Scientist: A tyrosine on one helix of Vibrio acylphosphatase sits amid several aromatic side chains of a designed nanobody, and I'd like to understand that site.

The target sequence is: MAFCNRLFIVSGLVQGVGFRYQTAHQGLLMGLTGYAKNLNNGDVEVLACGDENQVAEFATWLKKGPKSAFVERLEEVPTEKQATRDFVIL

The starting nanobody is: QVQLQESGGGLVQPGGSLRLSCAASGSVSSKDFMGWYRQAPGKQREPVAISFTPSLAMYAEPVKGRFTISRDNAQNKVYLQMNSLKPEDTAVYYCWLFSVSTAKESWGQGTQVTVSS

Predicted structure:
């Protein structure tokens, strides 16, 4: 069981549709920490921290997203961000 | 349509406690998210605590360990117990609800919390 921190940029119809709240809920259900942050360009930045298998499963969930959103693209970017203590909405 | 009514704000000395209450009426589901945001003067409104279920919540880092969110689904109420209050907790606190079925947010009018000696 390895701990990892992975950063994703989610594009599509993902702001103003409850995406960050549903993402934080899903992350916490999977025992992860991190954040969901609205970016100025309309994307959502998602940090997921925890067990590598759970983070991988979470990334699969992000590709679909909640019913209220429309995820067009999920891009993983390299990160040196530190693990958070909660899954917060920014 | 959801209407939210906060109560319990006030003036308190540092180290003190307050309990905020919010009653939700209208089209409210037990699956909806409920919580609290705050806005200090000159700052953006920020989440404080969100109850996703009665047993699953998130807390903003500055309040973790000091604040506790709880909810009563039978009465459609959410509470924020605020302990060990600090001057930096001074803000207008807003009740918030996210309808899972419609993906819409609802906001209360806000209640002032002032922490000052």
């Amino acid at each position: 069981m390895a701990f990892c921190n992975r950063l994703f940029i989610v594009s599509g119809l993902v702001q103003g549709v409850g995406f960050r709240y549903q993402t934080a809920h899903q992350g916490l259900l999977m025992g992860l920490t991190g954040y969901a942050k609205n970016l100025n360009n309309g994307d959502v930045e998602v940090l997921a921290c925890g067990d590598e298998n759970q983070v991988a499963e979470f990334a699969t969930w992000l590709k679909k997203g909640p019913k209220s959103a429309f995820v067009e693209r999920l891009e993983e970017v390299p990160t040196e961000k530190q693990a958070t203590r909660d899954f917060v909405i920014l | 349509q959801v209407q939210l009514q906060e109560s319990g704000g006030g003036l308190v000395q540092p180290g003190g406690s307050l309990r905020l209450s919010c009653a939700a009426s209208g089209s409210v589901s037990s699956k909806d998210f409920m919580g609290w945001y705050r806005q200090a003067p000159g700052k953006q409104r920020e989440p404080v605590a969100i109850s996703f279920t009665p047993s699953l919540a998130m807390y903003a880092e500055p309040v973790k360990g000091r604040f506790t969110i709880s909810r009563d689904n039978a009465q459609n109420k959410v509470y924020l117990q605020m302990n060990s209050l600090k001057p930096e907790d001074t803000a207008v606190y807003y009740c918030w609800l996210f309808s899972v079925s419609t993906a819409k947010e609802s906001w209360g009018q806000g209640t002032q919390v002032t922490v000052s000696s």

Colleague: The structures here are computed, so read every effect on binding as a prediction, not a measurement. Numbering runs sequentially along each chain, with no antibody scheme. That tyrosine is the target's Tyr21. The binder's Phe33, Trp96, Phe98 and Glu105 lie against it, and Tyr37 and Glu105 hydrogen-bond to it. The binder's CDR2 loop reaches along the same helix and across to the target's Asp86 through Ile89.

Scientist: In CDR2, Met58 rests on the target's Val88 and Ile89. If I introduce p.Met58Thr, does predicted binding go down?

Colleague: No, it goes up, and this mutant becomes the best design so far. Thr58 hydrogen-bonds to the target's Asp86 and the backbone of Phe87, while the binder's Glu105 stops packing against Tyr21. A short polar side chain seems to suit this strand edge better than a long greasy one.

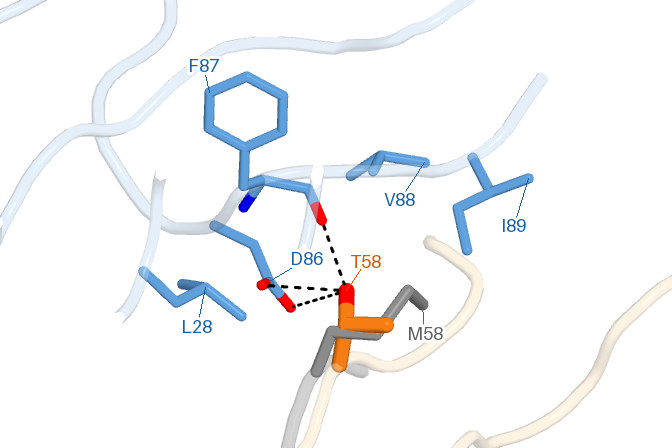
The p.Met58Thr change near Asp86, Phe87, Val88 and Ile89, with the old side chain gray, the new one orange and target residues blue. Throughout, dashed lines are the polar contacts of just the one model drawn; the text follows the consensus of the predictions, so the two can differ.

Scientist: Ala103 in CDR3 only grazes the target's Val17 and Ser68. Predict which way p.Ala103Glu shifts affinity.

Colleague: Downward; affinity likely drops, so Ala103 stays. Yet Glu103 hydrogen-bonds to the target's Gln22, Ser68 and the backbone of Lys67 and Ser68, and the binder's Glu105 regains its packing. The contacts don't explain the loss, though partly burying a charge may cost more than those bonds repay.

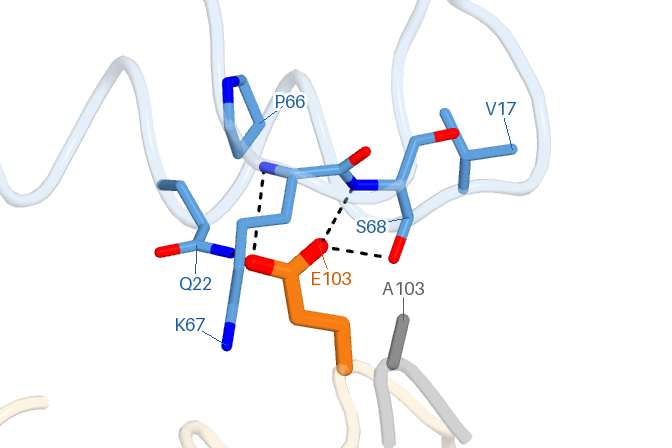
The p.Ala103Glu change beside the target's Gln22, Lys67 and Ser68.

Scientist: Thr58 has its hydrogen bonds, and Phe98 in CDR3 covers the target's Gly18, Tyr21 and Gln22. I need a binder at least as good as the best design so far. Does p.Thr58Asp with p.Phe98Leu clear that bar?

Colleague: No, it is predicted to fall far short. The nanobody docks differently, with Asp58 against the target's Val17 and salt-bridged to Arg20, and Leu98 against His25. The target's Asp86 might repel the new acid, or the lost ring might matter; the pair can't tell us which.

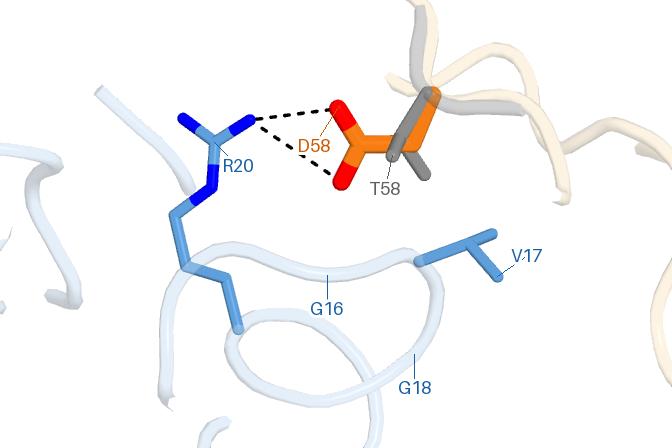
The p.Thr58Asp change near the target's Val17 and Arg20, with the old binder laid onto the new pose.

Scientist: Back to Ala103 and its faint contact with Val17 and Ser68. Rank p.Ala103Val against the best design so far: which should bind more strongly?

Colleague: Neither; they look equivalent in the predictions, and Ala103 stays. Val103 settles against both target residues. Elsewhere, the binder's Lys64 gains packing with Arg85 and its Phe98 loses Gln22. A little more hydrophobic bulk appears tolerated here, without reward.

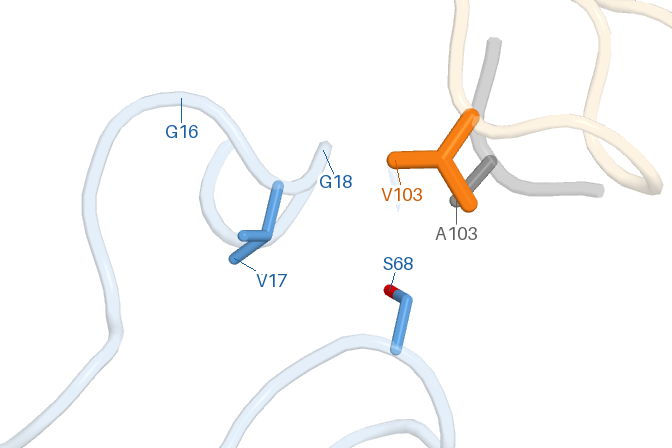
The p.Ala103Val change beside the target's Val17 and Ser68.

Scientist: Phe52 in CDR2 lies across the target's Tyr21, Ala24, His25 and Leu28. Evaluate the effect of p.Phe52Ile on affinity.

Colleague: Predicted affinity decreases sharply, and the mutant has no reliable docking arrangement. Isoleucine is hydrophobic too, but its short, branched shape probably can't span the helix face as a flat ring does.

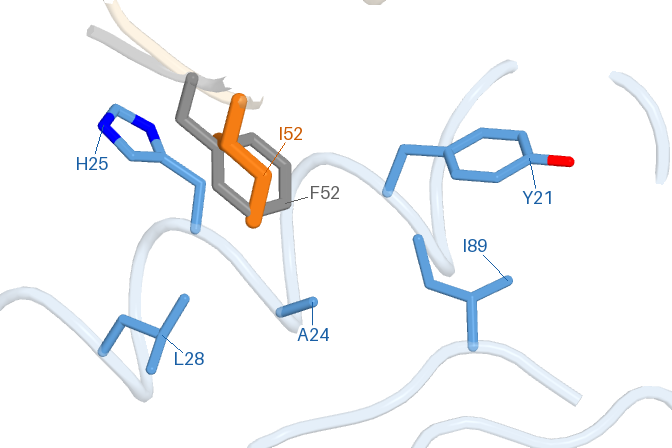
The p.Phe52Ile change with the target's Tyr21, Ala24, His25 and Leu28.

Scientist: Phe33 in CDR1 nestles against the target's Tyr21, Gln22 and His25. With p.Phe33Tyr, does modelled binding go down?

Colleague: No, it goes up, and Tyr33 joins Thr58 in the best design so far. The ring keeps its neighbors and adds a hydrogen bond to His25. Since the hydroxyl is the only chemical difference, that bond is the likely source of the gain.

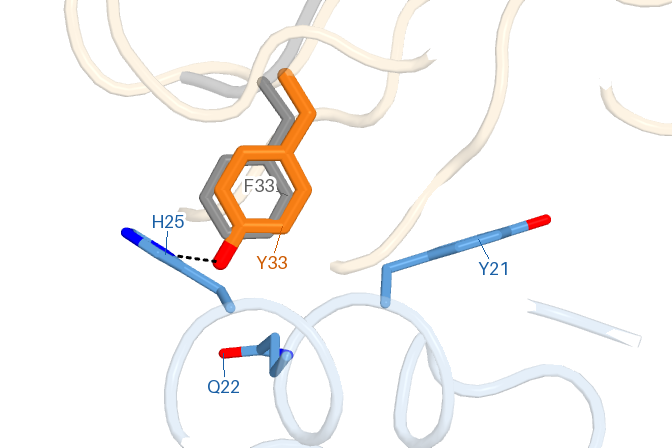
The p.Phe33Tyr change with the target's Tyr21, Gln22 and His25.

Scientist: Phe52 still spans the helix, and the binder's Tyr59 makes a backbone hydrogen bond to the target's Asp86. Which way would p.Phe52Leu with p.Tyr59Ile shift affinity?

Colleague: Downward; it likely drops a long way. Ile59 keeps the backbone bond, but Leu52 reaches only His25. The binder's Leu56 also loses Leu29, and Thr58 loses its bond to Asp86. I suspect the missing ring at 52, given the isoleucine result there, but this mutant doesn't separate the changes.

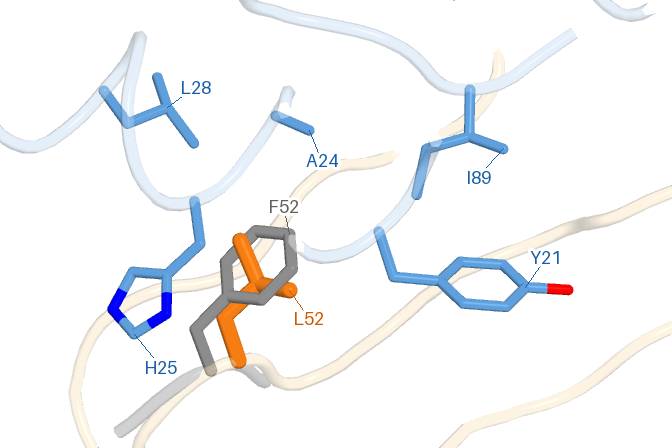
The p.Phe52Leu change with the target's Tyr21, Ala24, His25 and Leu28.

Scientist: Tyr33 sits against the helix and bonds to His25, while Ala57 in CDR2 just brushes the target's Leu28 and Asp86. Does p.Tyr33Lys with p.Ala57Asp at least match the best design so far?

Colleague: No, its predicted binding falls far short, and no trustworthy pose emerges. Lysine replaces a ring with a flexible, charged chain, and aspartate puts an acid near Asp86. Either could be responsible, or both.

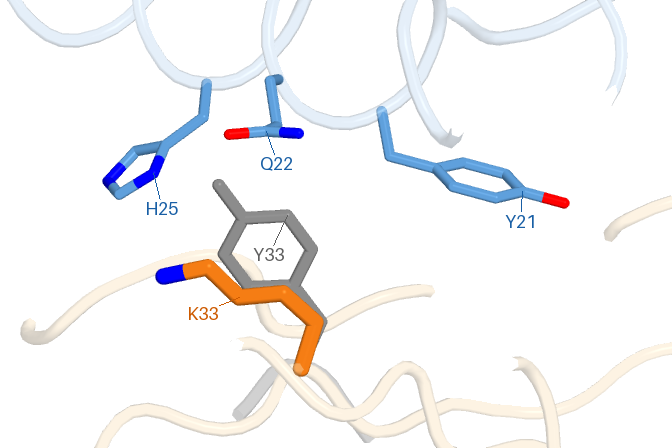
The p.Tyr33Lys change laid onto the earlier design's pose, near the target's Tyr21, Gln22 and His25.

Scientist: Take that lightly touching Ala57 alone. How does p.Ala57Lys rank against the best design so far?

Colleague: They look equivalent in predicted binding, so Ala57 stays. Lys57 likewise only skims the target's Leu28 and Asp86, forming no salt bridge. The side chain probably points mostly toward solvent.

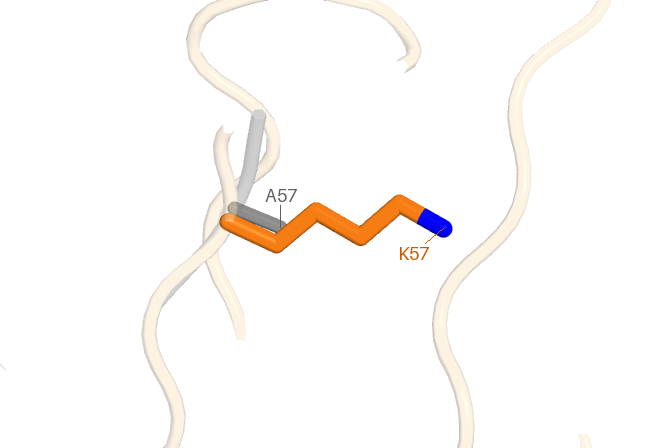
The p.Ala57Lys change, with no target residue close enough to be drawn.

Scientist: Consider Tyr33 again, against Tyr21, Gln22 and His25. What does p.Tyr33Met do to affinity?

Colleague: Computed affinity decreases greatly. Met33 still touches the target's Tyr21 and Gln22 but loses His25 entirely. The binder's Ile50 loses Tyr21, although Phe52 picks up Ile89. Phenylalanine reached His25 without a hydroxyl, so the ring itself seems to matter.

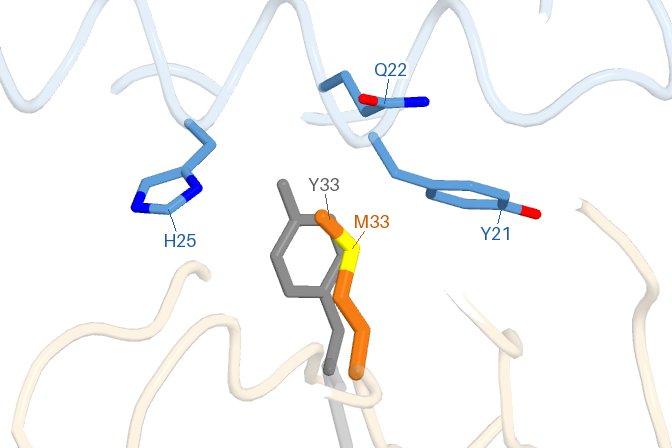
The p.Tyr33Met change with the target's Tyr21, Gln22 and His25.

Scientist: Arginine has a flat end that can stack and hydrogen-bond, as Tyr33 does with His25. If I introduce p.Tyr33Arg, does predicted binding go down?

Colleague: Yes, it drops steeply, and the complex can't be placed with confidence. A charged group on a flexible chain is presumably a poor substitute for a rigid ring in this spot.

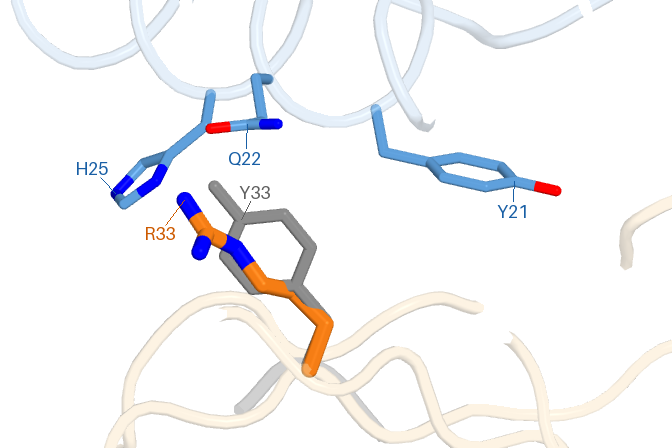
The p.Tyr33Arg change laid onto the earlier design's pose, near the target's Tyr21, Gln22 and His25.

Scientist: Leu56 in CDR2 meets the target's Leu28 and Leu29, and Tyr59 has its backbone bond to Asp86. Predict the direction for p.Leu56Val with p.Tyr59Asn.

Colleague: Neither direction; affinity is likely unchanged, and neither change is kept. Val56 holds Leu28 but gives up Leu29, suggesting that contact is dispensable. Asn59 preserves the bond to Asp86, as one might expect when it comes from the backbone.

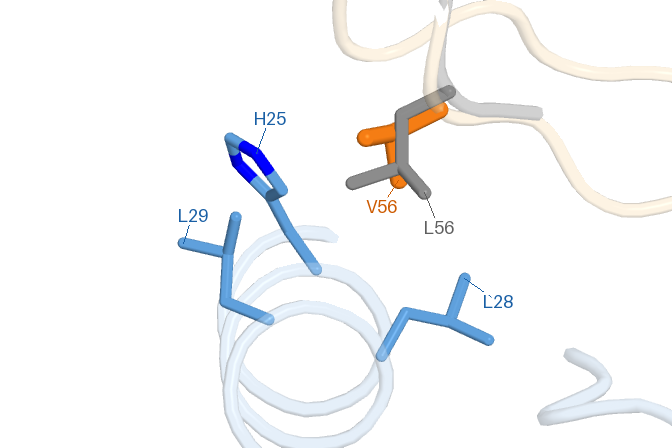
The p.Leu56Val change with the target's His25, Leu28 and Leu29.

Scientist: Thr58 bonds to the target's Asp86 and the Phe87 backbone. Does p.Thr58His clear the bar set by the best design so far?

Colleague: No, it is expected to fall far short. His58 makes only glancing contact with Phe87, Val88 and Ile89, its hydrogen bonds gone, and the binder's Tyr59 loses its bond to Asp86 too. The ring may be too bulky to let CDR2 sit close to the strand.

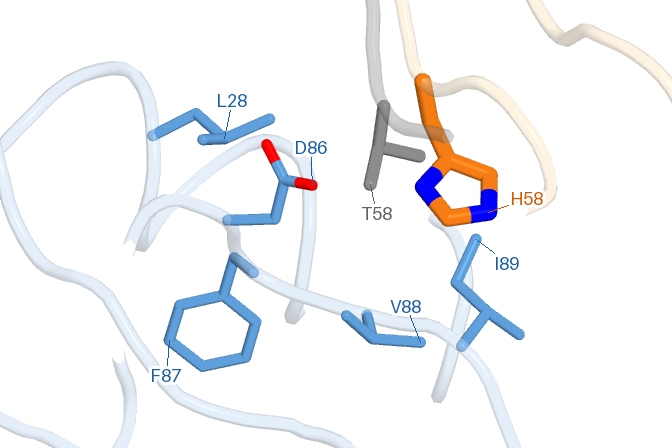
The p.Thr58His change with the target's Asp86, Phe87, Val88 and Ile89.

Scientist: Leu56 touches the target's Leu28 and Leu29, and Phe98 covers Gly18, Tyr21 and Gln22. Which should bind more strongly, p.Leu56Phe with p.Phe98Tyr or the best design so far?

Colleague: The best design so far, by a wide predicted margin. Both new residues keep the old contacts. Phe56 adds His25, and Tyr98 hydrogen-bonds to Gln22 and the Val17 backbone. Those gains don't account for the result. Crowding is possible, but I can't assign it to either change.

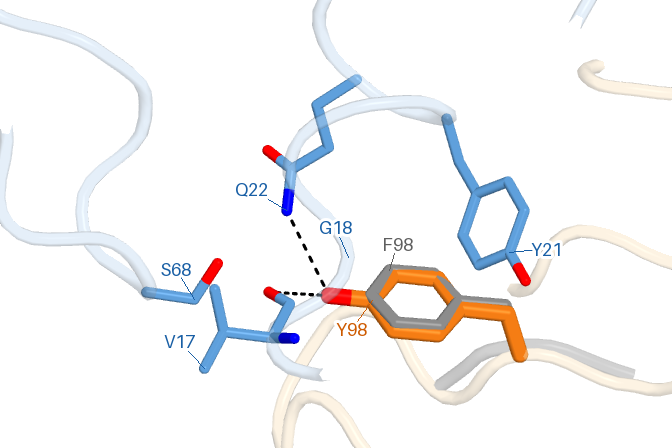
The p.Phe98Tyr change with the target's Val17, Gly18, Tyr21 and Gln22.

Scientist: Ile50 in CDR2 leans on the target's Tyr21, and Thr58 bonds to Asp86 and the Phe87 backbone. Evaluate p.Ile50Leu with p.Thr58Asn.

Colleague: Predicted affinity increases, and both changes enter the best design so far. Leu50 stays against Tyr21. Asn58 gives up Asp86 but keeps the backbone bond to Phe87 and also packs against that residue. Tyr21 gains packing from the binder's Tyr37 and a hydrogen bond from Trp96. The fit around it may be snugger, though neither change can take the credit alone.

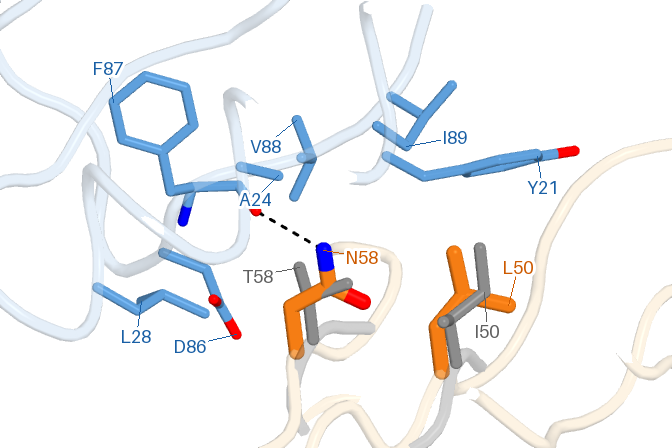
The p.Thr58Asn and p.Ile50Leu changes with the target's Tyr21, Asp86 and Phe87.

Scientist: In this design, Tyr33 still touches Tyr21 and Gln22 and bonds to His25. With p.Tyr33Leu, does modelled binding go down?

Colleague: Yes, it drops heavily, leaving no dependable pose, so Tyr33 stays. As with methionine, hydrophobicity without an aromatic ring appears insufficient.

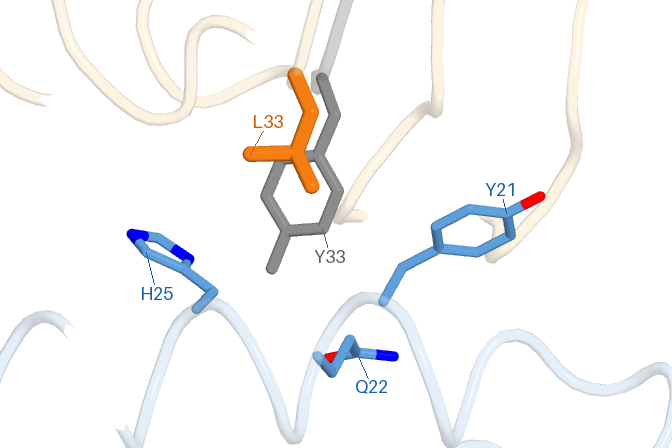
The p.Tyr33Leu change with the target's Tyr21, Gln22 and His25.

Scientist: Which design comes out best overall?

Colleague: The one carrying p.Phe33Tyr, p.Ile50Leu and p.Met58Asn relative to the start. It is predicted to bind far better than the starting nanobody, with a confidently modelled interface.

Its sequence is: QVQLQESGGGLVQPGGSLRLSCAASGSVSSKDYMGWYRQAPGKQREPVALSFTPSLANYAEPVKGRFTISRDNAQNKVYLQMNSLKPEDTAVYYCWLFSVSTAKESWGQGTQVTVSS

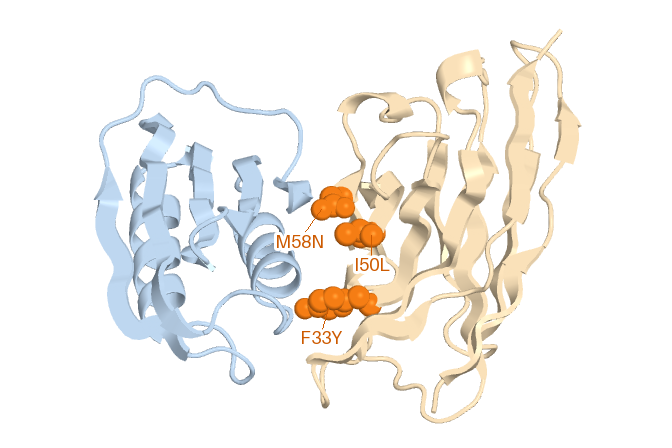
The whole final complex, with the target pale blue, the binder pale orange and side chains that differ from the start as orange spheres.

Scientist: So what does this target want from a binder?

Colleague: The predictions favor aromatic cover for its helix. Tyr21 is the hub, surrounded by the binder's Tyr33, Tyr37, Leu50, Phe52, Trp96, Phe98 and Glu105. Position 33 wants a ring, preferably tyrosine to bond with His25, and 52 wants phenylalanine stretching to Leu28. Phe98 is the safer choice at 98, though it was only replaced alongside other changes.

At the target's strand, they favor a small, neutral, polar residue at 58, asparagine or threonine, that bonds to the Phe87 backbone. Nearby, the binder's Glu61 and Lys64 form salt bridges with Arg85 and Asp86, respectively. Positions 56, 57 and 59 allow some variation.

They argue against aliphatic or charged replacements for the rings at 33 and 52, bulk at 58, and glutamate at 103. Extra contacts alone don't guarantee better predicted binding.